The binder, a nanobody, covered a mostly helical face of a DUF4296 domain-containing protein from Cytophagia, where small hydrophobic patches lay among acidic and basic side chains.

Target sequence: MSLFILACSNEKKPERLLSEAEMTRVIIEIYINEERINRMNLRRDSAEKIFSLAKPIIFEKIGVSDTLFRESLTYYAANPVALEKIYAVVVDSLNLMEQRLTVKPEEVQ

Starting nanobody: QVQLVESGGGLVQSGDSLRLSCTASGRTFRDLLMGWYRQAPGKRRELVADITSNGRAVYADSVKGRFTISRDNTKDTVYLQMNSLKPEDTAVYYCNALDLRSGETYWGKGTQVTVSS

Co-folded model of the target and the binder:
């Protein structure tokens, strides 16, 4: 009916929302793929094209939609307690990936 | 290649507890993000929980406070402790591993959990 009712809905979880576990898994997969592409040492526009091709594959692998991921990210960005739980798992996973990369830590470009 | 073998499924009553186990082989277990998915009849497969090698975990909203994922890196095994089970938890439960180096994902064959009312 009114924008006031819509504002009340914005204070609650959307009807459809990726879980914290699903958000975490998608973010980790994106980081893994970004690190792989960064190791190719490509120009930015070429790297961006490869990133854009890889994202649909990641979403299909996990069984989530790009649209739902973006909507869920907006929700979690406004919910710091839930975002912190997601980030704790993401940071742990990045630390493990960094341990593998330290076998060959080259100079930063 | 990673092989994942689940066990511990069965038929239980509403309110009961059940513990699932999954043993991994064929790769360094510490490199794996371990998790559990479930799929109820007629529904999409749902991520239930993930756990890192350092023991940090995230859960689906429907299981928070009732399910606990844990892992024993000395036995290459991940567990799902399921308490206060409800008929809605009835599903095939799948062990899942994500190799953090390659992005490859591995699946177990699944174990049936049935919760009667």
């Amino acid at each position: 009916m009114s924008l006031f009712i819509l504002a009340c809905s914005n204070e609650k979880k959307p009807e459809r929302l990726l879980s914290e576990a699903e958000m975490t898994r998608v973010i980790i997969e994106i980081y893994i793929n970004e690190e792989r592409i960064n190791r190719m040492n490509l120009r930015r526009d070429s790297a961006e094209k490869i990133f854009s091709l890889a994202k649909p594959i990641i979403f299909e692998k996990i069984g989530v939609s790009d649209t739902l991921f973006r909507e869920s990210l907006t929700y979690y960005a406004a919910n710091p307690v839930a975002l912190e739980k997601i980030y704790a798992v993401v940071v742990d996973s990045l630390n493990l990936m960094e341990q593998r990369l330290t076998v060959k830590p080259e100079e930063v470009q | 290649q990673v092989q994942l073998v689940e066990s511990g499924g069965g038929l239980v009553q509403s309110g009961d507890s059940l513990r699932l186990s999954c043993t991994a082989s064929g790769r360094t277990f510490r490199d794996l993000l371990m998790g559990w998915y479930r799929q109820a009849p007629g529904k999409r497969r749902e991520l239930v929980a993930d756990i890192t090698s350092n023991g940090r975990a995230v859960y689906a909203d429907s299981v928070k406070g009732r399910f606990t994922i844990s892992r024993d890196n000395t036995k290459d095994t991940v567990y799902l402790q399921m308490n206060s089970l409800k008929p809605e938890d009835t599903a095939v439960y799948y062990c899942n591993a994500l190799d953090l180096r390659s992005g490859e994902t591995y699946w177990g064959k699944g174990t049936q959990v049935t919760v009667s009312s």

Every structure and binding outcome here came from computation, not experiment. Residues are numbered sequentially along each chain, without an antibody scheme.

At the start, the target's R25 was surrounded by binder L33, D50, N96 and L98. CDR2 gathered around target D92, while CDR3 reached target K61, S93 and L96. Each trial modified the baseline, the best design up to that point.

In trial 1, T28N, L98F and T105Y together were predicted to outperform the starting design. In CDR3, F98 kept the leucine's contacts with target R25 and E29 and extended to I28 and I32. Y105 traded a hydrogen bond to target K61 for bonds to R25 and E29, and lay against R25 and K61. Position 28 made no lasting contact either way, so the rings probably helped by covering more surface, though neither was tested alone. All three were carried forward.

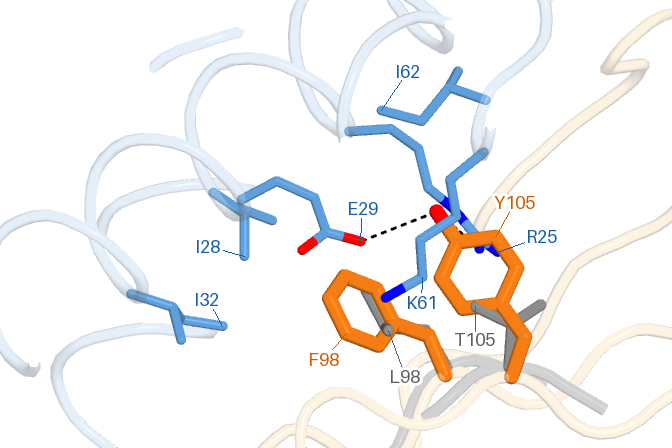
L98F and T105Y, with old side chains in gray, new ones in orange, and target R25, I28, E29, I32 and K61 in blue. Each close-up shows one of several predicted models, with close polar atoms joined by dashes; the discussion ignores those that don't recur across predictions.

The R56K, Y59W variant of trial 2 was dropped, with weaker predicted binding. In CDR2, R56 had formed a salt bridge with target D92 and rested on A88; lysine kept only packing against D92. Either ring at position 59 merely grazed target S19 to A21, leaving the lysine as the more visible suspect.

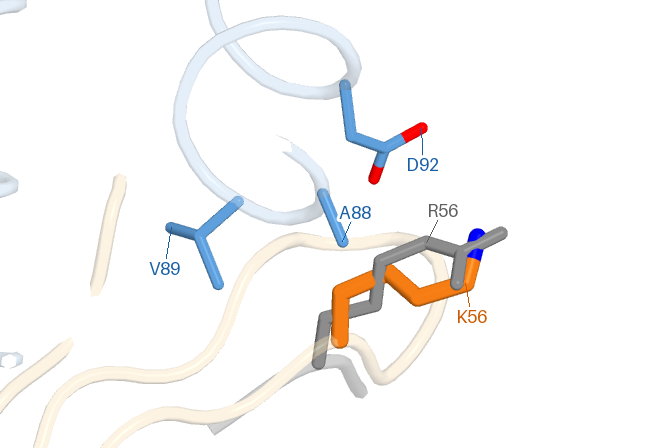
R56K beside target A88, V89 and D92.

With N54I, F98L and G103N in trial 3, predicted engagement with the target faded. Isoleucine could not keep N54's hydrogen bond to target D92, and L98 gave up nearly all of the ring's packing. N103 added hydrogen bonds to target E29 and K61, apparently too little to compensate.

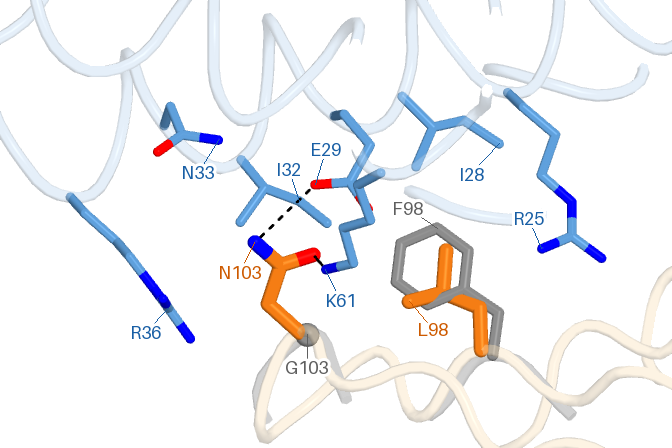
F98L and G103N among target R25, I28, E29, I32 and K61.

Introduced in trial 4, R56K and Y59L were a large setback for predicted binding. The salt bridge to target D92 went again, and binder D61 approached the like-charged target E20. This variant differed from that of trial 2 only at position 59, so leucine seemed to suit it less than tryptophan, although neither made much contact.

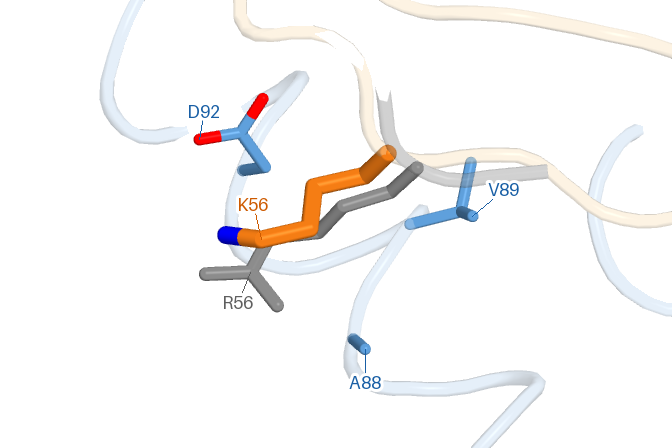
R56K with target A88, V89 and D92.

In trial 5, L33I and L100K appeared to compromise modelled binding severely. The nanobody could no longer be placed reliably, so only the old contacts offered clues. L33 in CDR1 had lain against target R25, and L100 in CDR3 against target S93 and M97, where a charged lysine may have been a poor replacement.

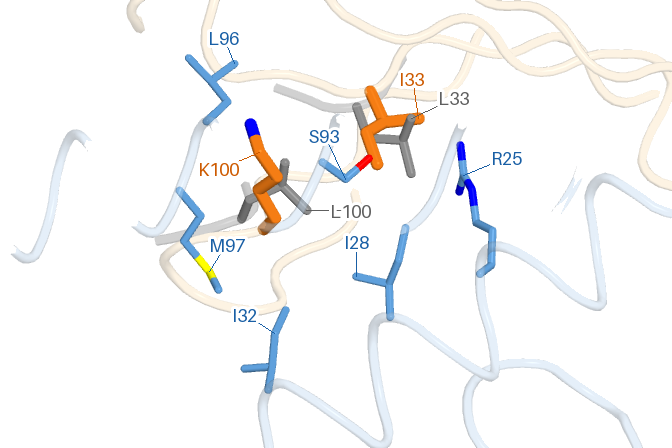
L33I and L100K near target R25, I28, S93 and M97.

Modelling in trial 6 suggested that S53I and Y59L greatly loosened binding, leaving no dependable pose. Binder S53 had only brushed target L96, and Y59 was similarly peripheral, so lost contacts did not explain it. Y59L had now featured in two large losses, perhaps because the ring supported the nanobody's own structure.

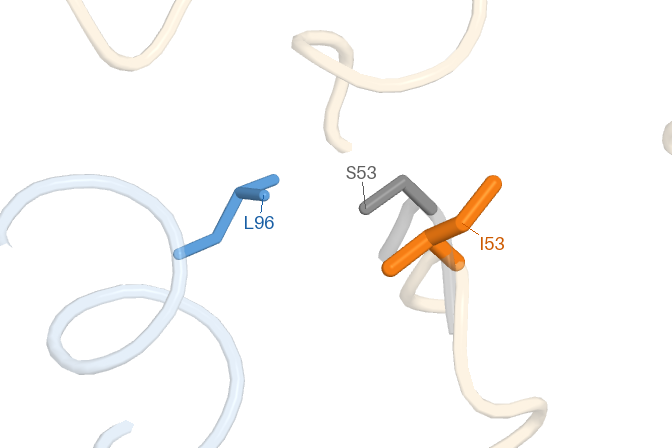
S53I next to target L96.

Trial 7's N28D and N96L were predicted to fall far short of the baseline. D28 gained a salt bridge to target R100, but leucine removed the hydrogen bond from binder position 96 to target R25. Packing on target D92 and M97 also thinned. A polar partner for R25 plausibly mattered more than a new charge pair at the rim.

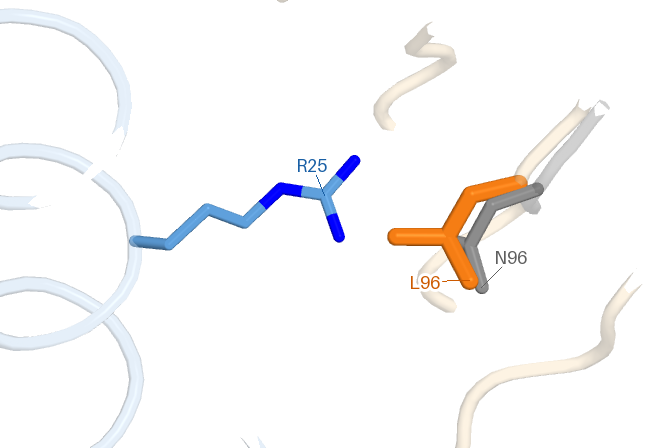
N96L beside target R25.

The F98L, Y105Q variant of trial 8 was expected to bind worse and was set aside. L98 held target R25 and I32 but released I28 and E29, while Q105 retained only the hydrogen bond to E29. This fitted the idea that broad rings suited the long side chains of this patch.

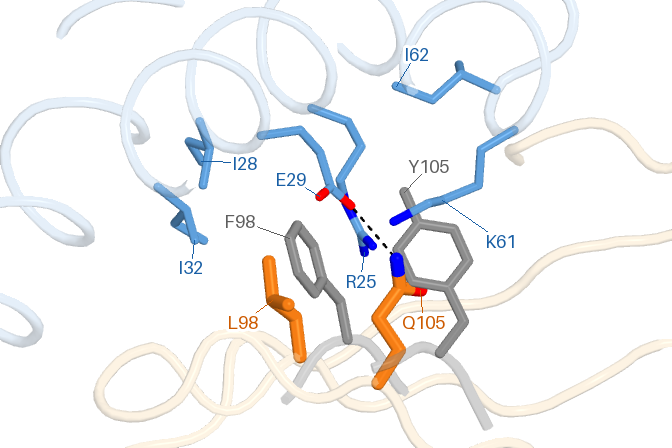
F98L and Y105Q facing target R25, I28, E29, I32 and K61.

With G35R and Y105R in trial 9, computed engagement fell away sharply, and no convincing complex emerged. Binder G35 had sat just within reach of target R25, and Y105 had touched both R25 and K61. Arginines there probably brought crowding and repulsion to an already basic spot.

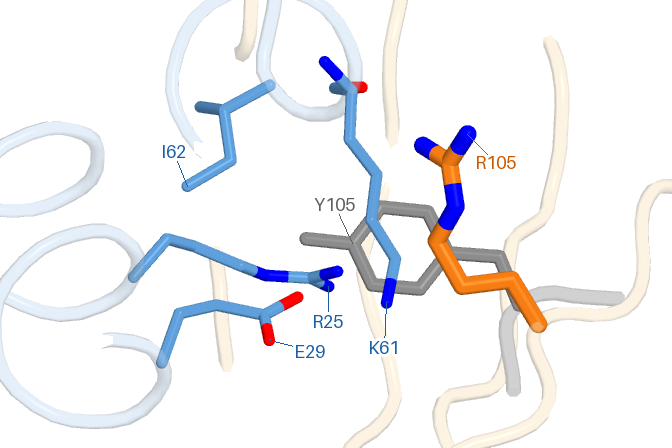
Y105R laid onto the earlier design's pose, with target R25, E29, K61 and I62.

In trial 10, Y59T and F98W were a setback for modelled binding. Despite its size, W98 lost target I32 while keeping R25, I28 and E29; T59 remained marginal. Binder Y37 picked up target R25 as L33 left it, and S102 lost its backbone hydrogen bond to target R36. The bulkier ring may have displaced its neighbours, though position 59 could also have contributed.

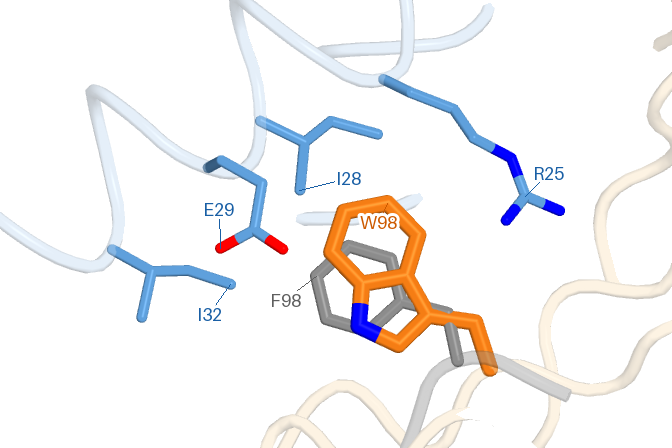
F98W against target R25, I28, E29 and I32.

R56K and N96E, in trial 11, appeared to boost predicted binding. Where N96 had offered target R25 a hydrogen bond, E96 formed salt bridges with both R25 and K61, despite lying near the target's acidic E29. Binder L33 also reached target I28, and W107 met K61. K56 lost the salt bridge to target D92 and had accompanied two earlier losses, so the glutamate was the likelier source of the gain. Both substitutions entered the baseline.

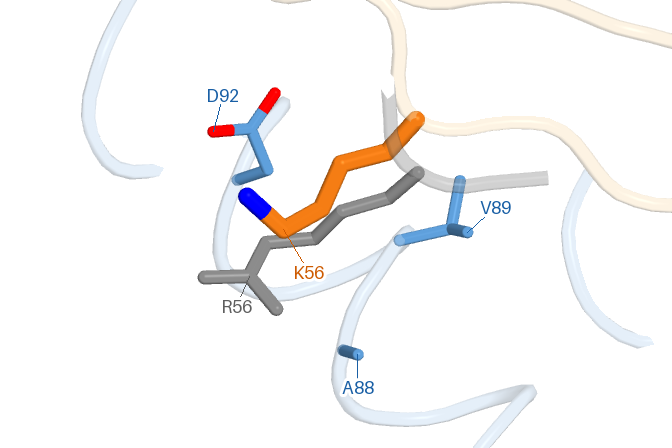
R56K alongside target A88, V89 and D92.

The model for trial 12 suggested that G35T, N54L and S102A loosened binding greatly, and its pose was uncertain. Leucine could not reproduce N54's hydrogen bond to target D92, and threonine may have crowded target R25. S102 had bonded to target R36 through its backbone, which alanine could in principle still do.

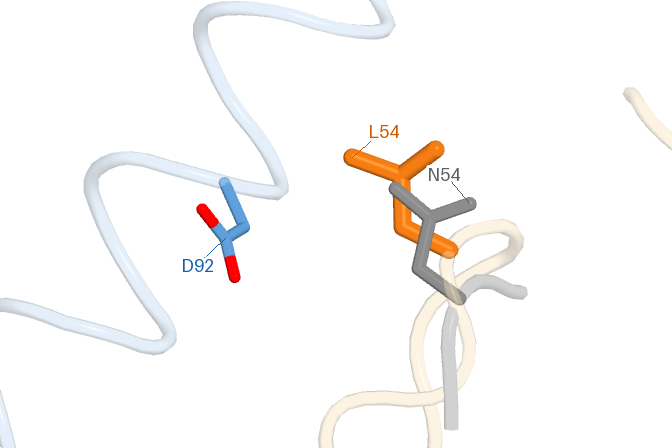
N54L beside target D92.

In trial 13, L33W and T52K were predicted to underperform the baseline by a wide margin, with no settled placement. L33 had fitted against target R25 and I28, where tryptophan may have been too large. T52 had hydrogen-bonded to target D92; lysine offered a complementary charge but was perhaps too long for so close a contact.

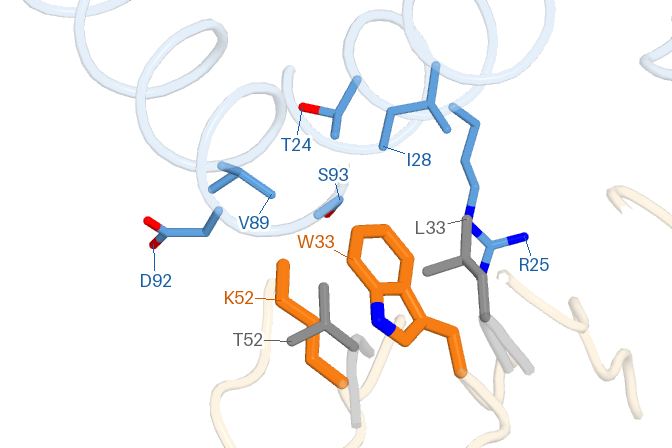
L33W and T52K near target R25, I28, V89 and D92.

The D31E, S102T variant of trial 14 brought neither predicted gain nor loss, and the baseline stood. T102 preserved the backbone hydrogen bond to target R36. In CDR1, E31 lost the aspartate's salt bridge to target R100, suggesting that this pair contributed little.

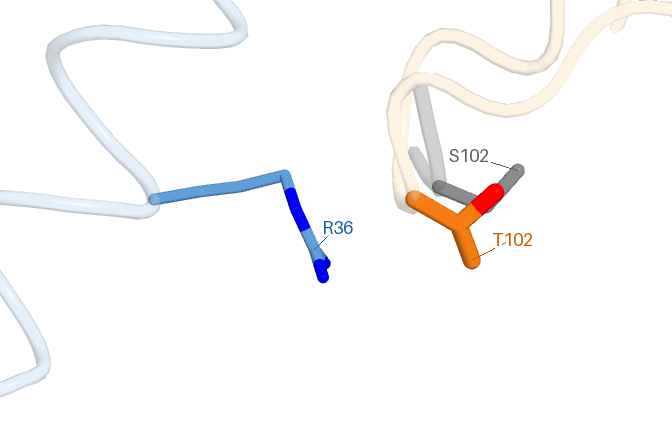
S102T beside target R36.

With V58D and E96N in trial 15, predicted engagement weakened, and the nanobody adopted a different pose. V58 had nestled among target A21, T24, K85 and V89, whereas D58 paired with target K49. N96 had no stable contact in place of the salt bridges to target R25 and K61. Either charging a largely nonpolar contact or removing those bridges could have prompted the move.

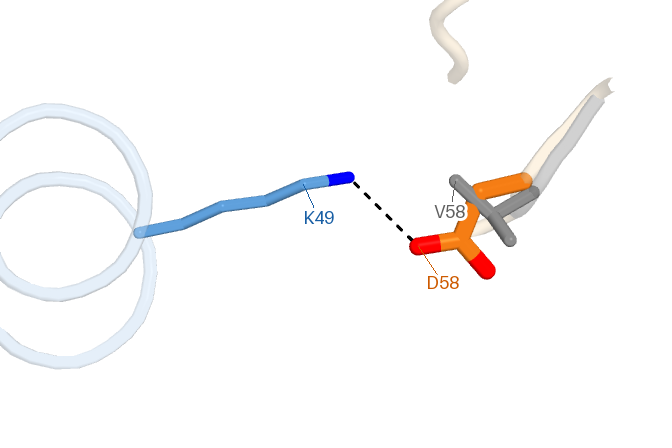
V58D and target K49, with the old binder laid onto the new pose.

Introduced in trial 16, S53M, F98M and G103R were a major setback for computed binding, and the pose became unreliable. Methionine replaced the ring that had rested on target E29 and I32, while R103 put a positive charge where glycine had skirted target R36. Added bulk at position 53, near target L96, was another possible cause.

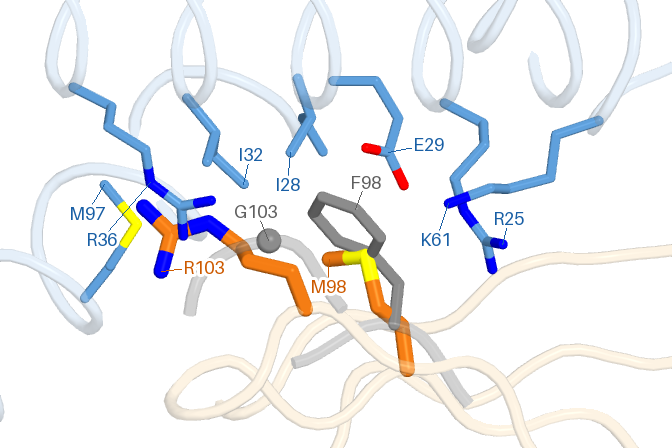
F98M and G103R amid target R25, E29, I32, R36 and K61.

In trial 17, R30K, L33R and S102T appeared to compromise predicted binding badly, again without a trustworthy complex. S102T had been tolerated in trial 14, and R30K was a conservative change at the edge, near target L96. Suspicion therefore fell on L33R, which set a like charge where leucine had packed against target R25.

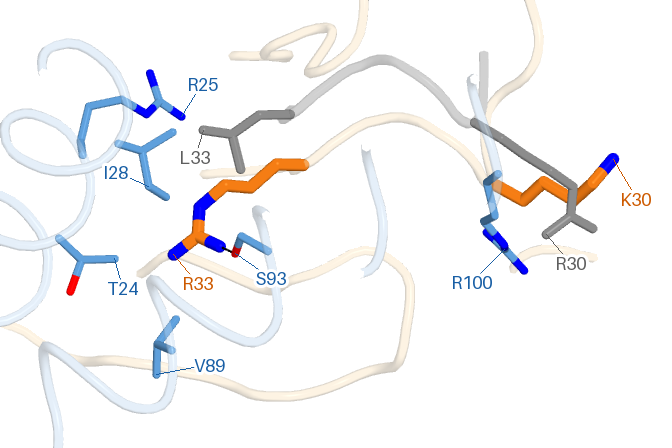
L33R and R30K with target T24, R25, I28 and R100.

The modelled complex of trial 18 suggested that D31R and F98Y tightened binding. R31 exchanged the salt bridge to target R100 for a hydrogen bond to the backbone of target Q99 and packing on L101. Y98 kept the ring's contacts with target E29 and I32. Elsewhere, binder Y59 gained a main-chain hydrogen bond with target A21, and binder L100 reached target L96. Arginine's reach may have helped, but neither substitution was isolated, and both were kept.

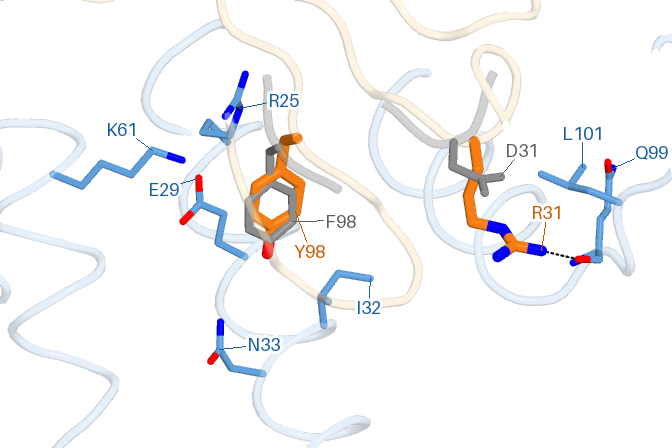
F98Y and D31R with target E29, I32, Q99 and L101.

In trial 19, Y98F and R101Y were predicted to underperform this new baseline. F98 touched target E29 and I32 just as tyrosine had. Binder Y101 leaned on target R100 and removed a like-charge approach to target R39, while K56 gained a salt bridge to target D92. These seemingly favorable contacts did not account for the loss.

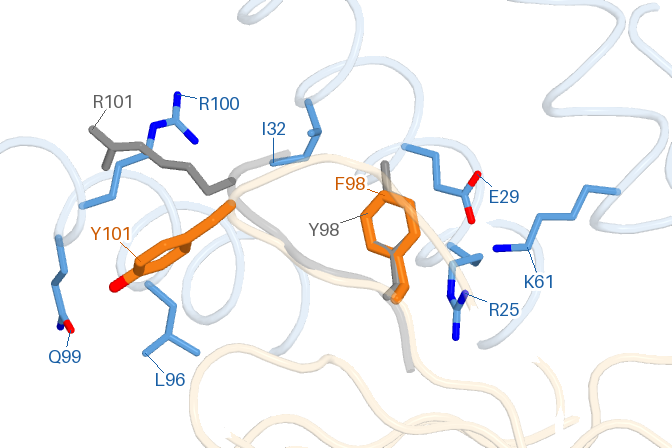
Y98F and R101Y near target E29, I32, L96 and R100.

The best design was thus that of trial 18, carrying T28N, D31R, R56K, N96E, L98Y and T105Y, and predicted to bind far better than the start.

Final sequence: QVQLVESGGGLVQSGDSLRLSCTASGRNFRRLLMGWYRQAPGKRRELVADITSNGKAVYADSVKGRFTISRDNTKDTVYLQMNSLKPEDTAVYYCEAYDLRSGEYYWGKGTQVTVSS

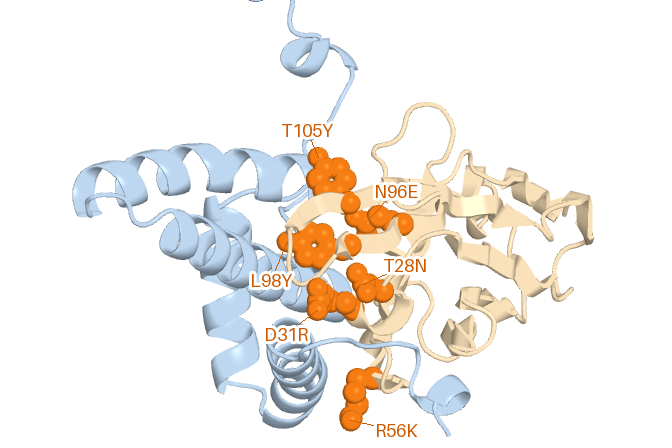
The whole final complex, with the target in pale blue, the binder in pale orange, and side chains that differ from the start as orange spheres.

Overall, the predictions favored a binder that met the target's R25 with acids at positions 50 and 96, the latter also bridging to target K61. Around these they favored leucine at 33, tyrosine or phenylalanine at 98 against target E29 and I32, and tyrosine at 105 against K61. In CDR2, the best designs kept the short, polar T52 and N54 for target D92, the nonpolar V58 for target A21, T24 and V89, and tyrosine at 59. Binder L100 covered target S93, L96 and M97, and R31 reached the target's loop at Q99 and L101.

The warnings were less certain, because substitutions always came in groups. The predictions disfavored variants with added bulk or positive charge at binder positions 33 and 35 near target R25, hydrophobic replacements for the hydrogen-bonding residues at 54 and 96, charges at the nonpolar positions 58 and 100, or loss of the ring at 98.